Interviewer: What surface does the binder cover on this target, an EndoU domain-containing protein from Bacillota?

Designer: A patch of strands, loops and a little helix, rich in arginine and lysine, with some hydrophobic side chains. The structures and every effect I describe come from computer prediction rather than measurement.

Interviewer: The target sequence is MLEQLEHTESFRENTVKHIFEGEVRRRQAKGYHYVNIEGTAGEAIPDTRVDLGNGVYEVDVKVNGVIKHAKSTIFPDTMSPQEVVDVINEAYNNREYIEGTRNTYSGTAKNGIKIDMFLDKNGKIISAFPSQNQ

The starting design, a 92-residue minibinder, is QELYVPPEELREFERYLKENYPEAYEEYREYVKEHGGGAETMKYAVEFLKEDLDPSDYERLSKAFSDAISSGDQAKFNDAMEDLLIIINYSQ

Backbone model:
């Protein structure tokens, strides 16, 4: 399923895994911004969900049993993984730099979801996730 | 040519290490005590973050710091520092 995702040329090689499955590095859980895939290492923690608008919510998550330090903002469950990639690309194409940050950019998808993203020096997406401010 | 680590970027890096990886921070601080601060410490810092970096990032950053230090090129060193700080701030 995730191997069949299209339009990922602006993503770094690990970004799909980071967003859709999450990672654990040196015992720190990272990523995991889409929960509607069975069998991933990531899991949303029940009863911690807070709706943010536009179908976006934030929730506590764990990856391979490691609780992530911060809540994850989650793309709407009604979107497919490919639709998530597509809206990330839409936001990327109209992205604006967020002053005061080293590498944070924000854009808005056609469906109105605001998406924050971290870019590397080559402009590739390290991570992308719904903004807390919907 | 004597390289220096830009002070503000060094503080940002050390703060990141202390807040996110306190055990790694203590090992880094012990290294600095033994060998002094300065540009050479950044090669050690990249090696210390090997488990936290994608393999391609580790290889790129390790080479970038090594090249900058061996050439004495401050601009290359500053570029390597910015690259590192960009990569380690992605974890959200």

What does the mutant with L85I and I87V do?

Designer: It is predicted to bind more weakly than the start. Binder position 85, in helix 5, still rests against target R102, but V87 gives up a faint touch on R12, D120 and I126, and binder I86 loses its backbone hydrogen bond to target N103. Small changes in shape may unsettle this helix.

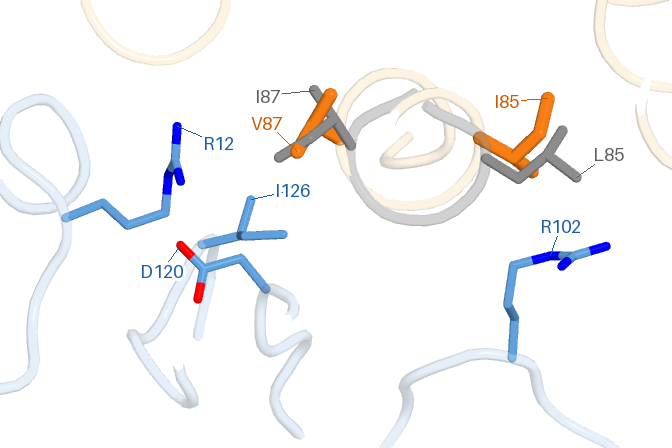
L85I and I87V near target R12, R102, D120 and I126, with old side chains gray, new ones orange and target residues blue. Here and below, any dashes link polar atoms that lie close in one sampled model; only those that persist from model to model count as bonds in the text.

Interviewer: And Y21M with Y90I?

Designer: Predicted binding is about the same, so the start remains the running best. Both swaps are in binder loops. M21 lies against target R26 as the tyrosine does. I90 keeps target I126 but drops the contacts with H18 and R25, including a hydrogen bond, which suggests those are dispensable.

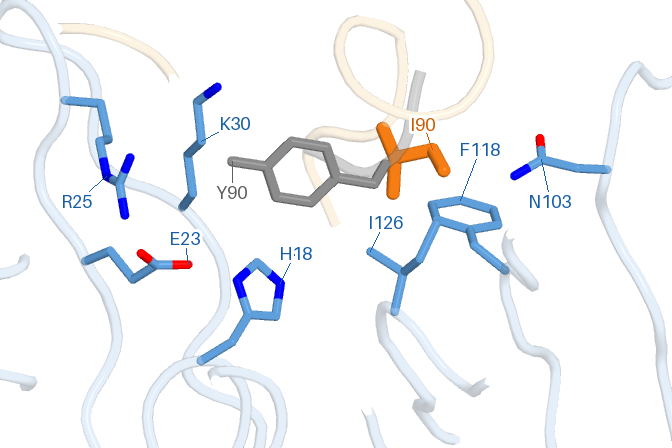
Y90I with target H18, R25, F118 and I126.

Interviewer: What about Y16T and Y90A?

Designer: That mutant is a far better predicted binder and becomes the running best. Binder position 16, in helix 1, has no lasting target contact either way. A90 leaves target H18 and R25 and nestles against F118 and I126. Binder E23 and E27 now reach target R26, and binder N89 meets R102, though some contacts elsewhere disappear. A small side chain may let the binder settle differently, but T16 could contribute indirectly.

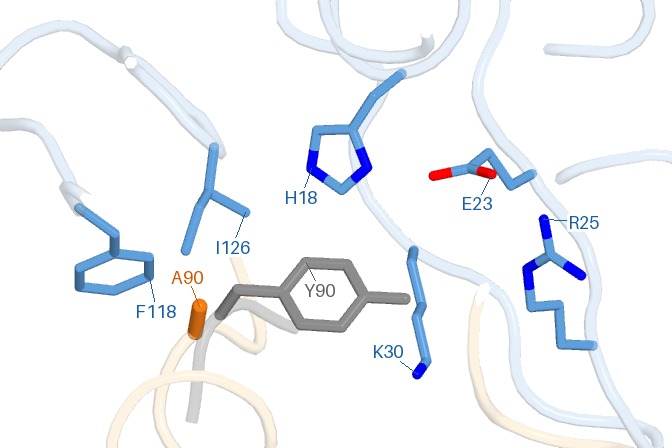
Y90A with target H18, R25, F118 and I126.

Interviewer: From there, L53Q and A90I?

Designer: Predicted binding is far weaker. Q53, in a binder loop, adds a backbone hydrogen bond to target R25, and I90 meets the same F118 and I126 as alanine. Binder N89 trades target R102 for N103. These contacts hardly explain the drop; isoleucine may be too bulky, or the leucine may support the binder's fold.

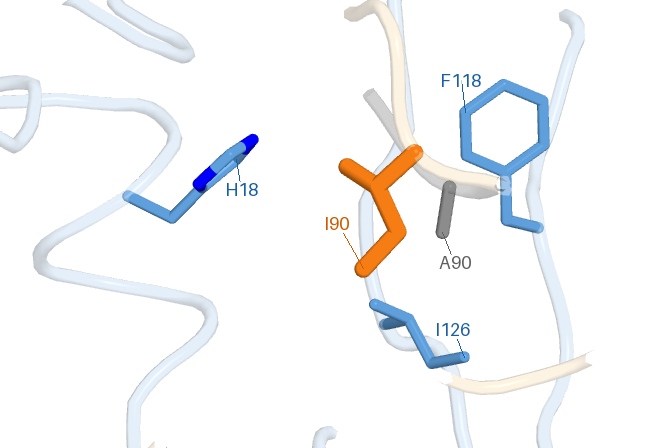
A90I with target H18, F118 and I126.

Interviewer: How do E9F and I87A fare?

Designer: They make a much poorer predicted binder. In helix 1, binder E9 forms a salt bridge with target R102, whereas phenylalanine can lie against the arginine but cannot balance its charge. A87 loses a light touch on target R12 and I126, and binder N89 leaves R102. Either swap could be responsible.

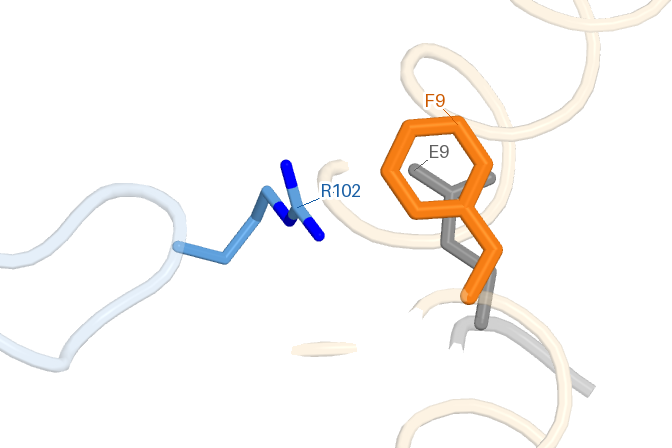
E9F beside target R102.

Interviewer: What happens with D52Q and L85V?

Designer: The mutant is predicted to bind more weakly. In helix 3, binder position 52 exchanges its salt bridge with target R26 for hydrogen bonds to Q28 and K30. V85 still touches target R102, but binder E12 and N89 lose that arginine. The new hydrogen bonds apparently don't repay the lost charge pairs.

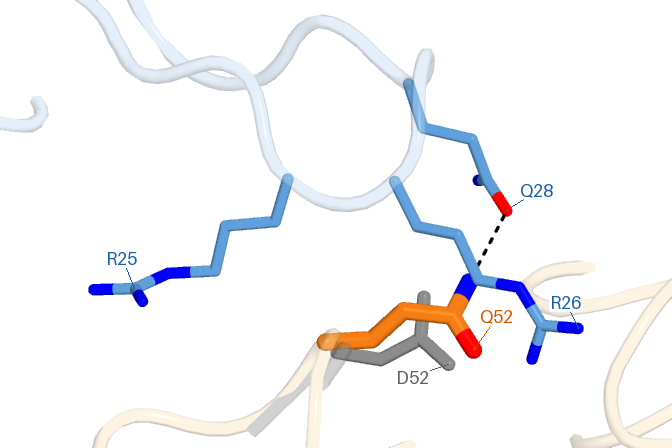
D52Q with target R25, R26 and Q28.

Interviewer: And E23M together with D54E?

Designer: This one is predicted to bind more tightly, and it takes over as the running best. M23, in binder helix 2, stays against target R26 but forfeits a salt bridge with R27. In the loop after helix 3, E54 keeps the salt bridge to target R12, lies along R25 instead of pairing with its charge, and hydrogen-bonds to N14. Glutamate's extra reach may be what helps.

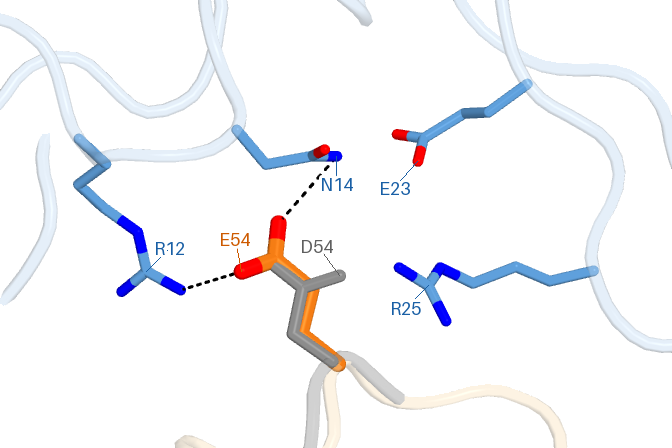
D54E with target R12, N14, E23 and R25.

Interviewer: What do M23K and N89S do to that design?

Designer: They leave predicted binding essentially unchanged, and neither is kept. Binder K23 still leans on target R26, despite bringing a positive charge near R27. S89, in helix 5, holds the asparagine's contact with target R102. Both positions seem to have some latitude.

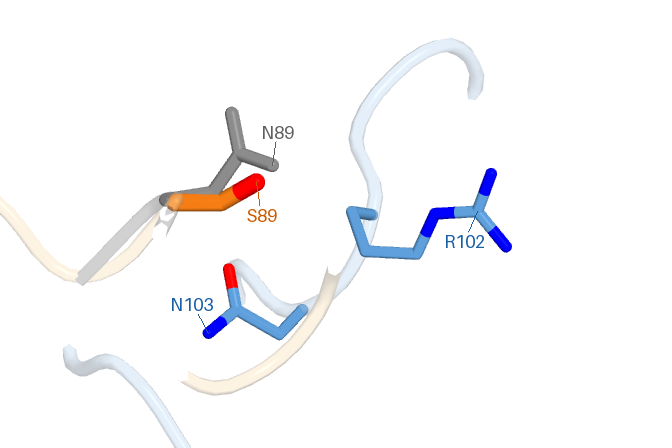
N89S with target R102 and N103.

Interviewer: How about N89D and A90Y?

Designer: The result is a poorer predicted binder. D89 stays on target R102 and adds a backbone hydrogen bond to N103, while Y90 adds H18 to F118 and I126. Elsewhere, binder D52 loses its salt bridge to target R26, and binder N20 and E54 lose hydrogen bonds to Q28 and N14. The large ring may shift the binder, though the aspartate could share the blame.

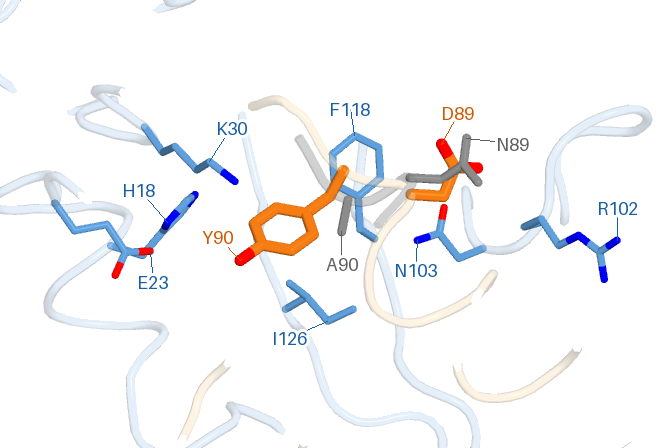
A90Y and N89D with target H18, R102, N103, F118 and I126.

Interviewer: And D57Q with I87K?

Designer: It is predicted to bind far more weakly, and its placement is too uncertain to describe new contacts. In the running best, D57 in helix 4 pairs with target R12, and I87 grazes R12 and I126. Removing an acid and adding a lysine near that arginine plausibly causes repulsion.

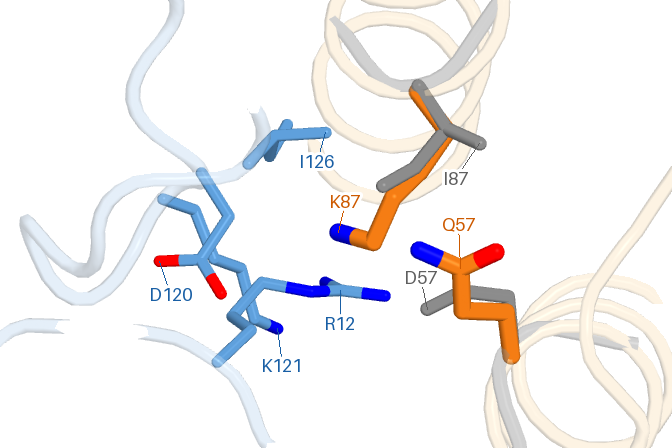
D57Q and I87K laid onto the earlier design's pose, with target R12, D120, K121 and I126.

Interviewer: What comes of E82N and I86M?

Designer: Tighter predicted binding, so both helix 5 swaps join the running best. Binder E82 only brushes target R102, whereas N82 hydrogen-bonds to it. M86 keeps isoleucine's contacts with target R102, N103, D120 and K121, and binder N89 gains a hydrogen bond to N103. Flexible methionine may fit better, but the swaps' effects can't be separated.

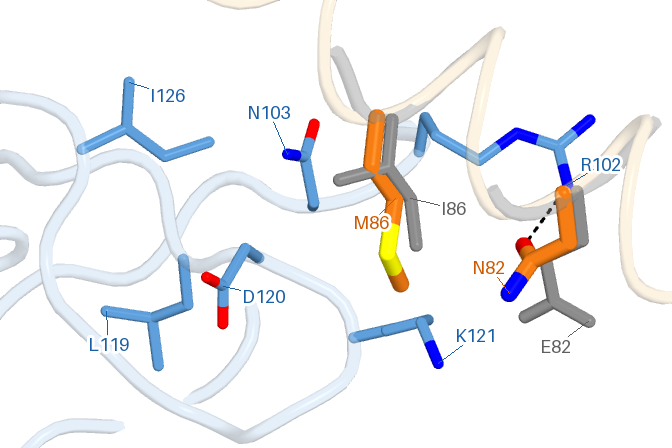
I86M and E82N with target R102, N103, D120 and K121.

Interviewer: What about E51Q and P55A?

Designer: This mutant is neither a better nor a poorer predicted binder, and the running best stands. Q51, in helix 3, stays against target R26 without the salt bridge. A55, in helix 4, loses a slight contact with target R25, and binder E54 leaves R25 too. Binder E27 and D52 may already supply enough charge around R26.

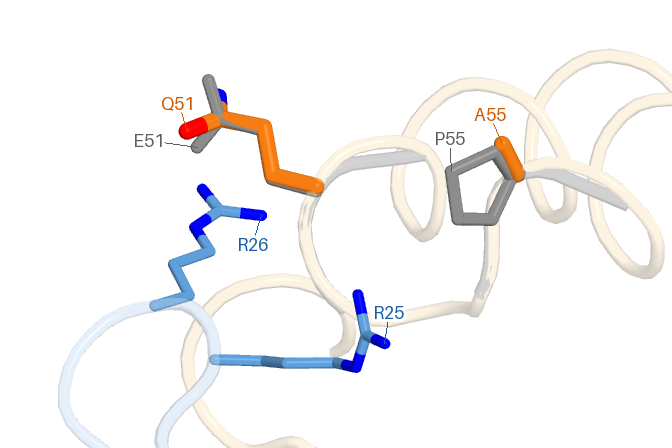
E51Q and P55A with target R25 and R26.

Interviewer: And Y21H with M23E?

Designer: Predicted binding holds about level, so neither is carried forward. Binder position 21 only skims the target's K30 with either ring, and the restored glutamate still touches target R26, though not R27. That hints that the earlier gain owes more to D54E than to E23M.

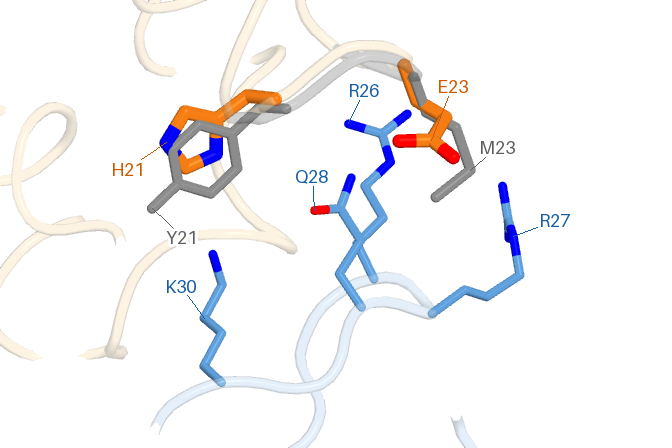
M23E and Y21H with target R26, R27, Q28 and K30.

Interviewer: How does the mutant with E9K and M86Q compare?

Designer: It is predicted to bind more weakly. Binder K9 replaces a salt bridge with a like charge beside target R102. Q86 gains a hydrogen bond to the backbone of target K121 but loses contact with D120. Charge repulsion is a likely cause, and a polar group may also suit position 86 less well.

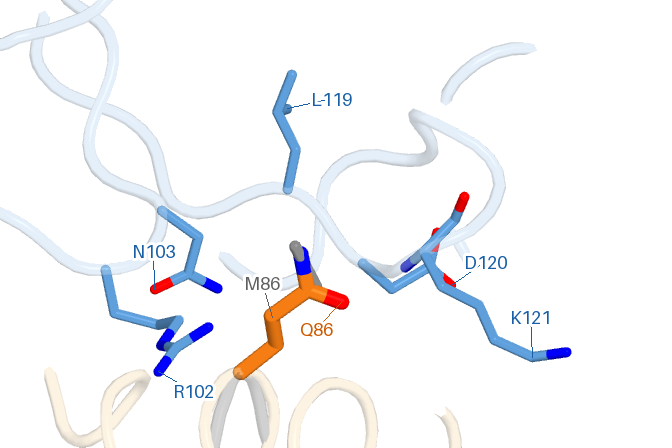
M86Q with target R102, N103, D120 and K121.

Interviewer: What do Y21Q and Q92E bring?

Designer: No real change in predicted binding, and the running best stays. Binder Q21 remains at the fringe, near target K30. At the binder's tip, E92 keeps the backbone hydrogen bonds to target H18 and S127 and the contacts with F118 and F129, and adds a salt bridge to K68. That pair may be too exposed to water to add much.

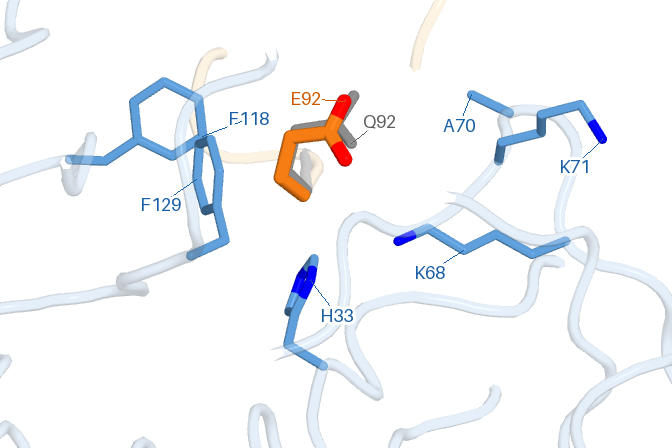
Q92E with target K68, F118 and F129.

Interviewer: And P22H with S91W?

Designer: Together they give a poorer predicted binder. H22, in helix 2, reaches target H69 and makes a backbone hydrogen bond to Q28, while W91, in the tail, makes one to K30. But binder M23 and E51 lose target R26, salt bridge included, even as Y21 and F48 move against it. The larger side chains may disturb the arrangement around that arginine.

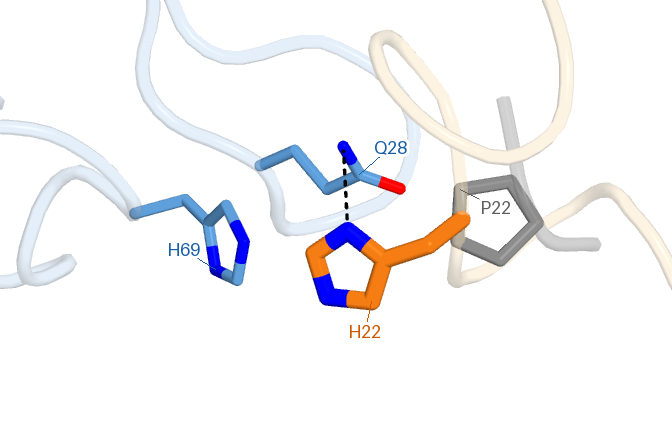
P22H with target Q28 and H69.

Interviewer: Which design is best overall?

Designer: The one carrying Y16T, E23M, D54E, E82N, I86M and Y90A. It is predicted to bind far more tightly than the start, with a confidently modelled interface.

Its sequence is QELYVPPEELREFERTLKENYPMAYEEYREYVKEHGGGAETMKYAVEFLKEDLEPSDYERLSKAFSDAISSGDQAKFNDAMNDLLMIINASQ

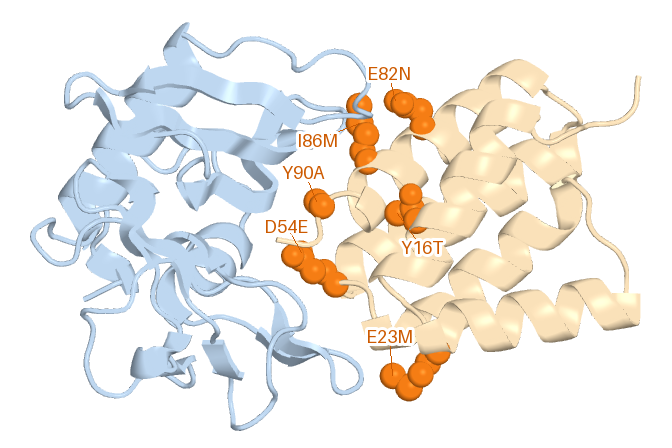
The whole final complex, with the target pale blue, the binder pale orange and side chains that differ from the start as orange spheres.

Interviewer: So what does this target want from a binder?

Designer: The predictions favor acids facing its arginines: binder E9 and E12 at target R102, E54 and D57 at R12, and E27 and D52 at R26. In helix 5 they favor hydrophobic L85, M86 and I87, with N82 hydrogen-bonding to target R102. They also favor a small alanine at binder position 90 against target F118 and I126, while the backbone of binder Q92 holds target H18 and S127. Binder positions 21, 23, 51 and 55 look tolerant.

The swaps all come in pairs, so these assignments are inferences. Still, the predictions argue against lysine near target R12 or R102, bulk at binder position 90, and shorter or beta-branched replacements at 85 and smaller ones at 87. They also caution against adding peripheral contacts at the cost of established salt bridges.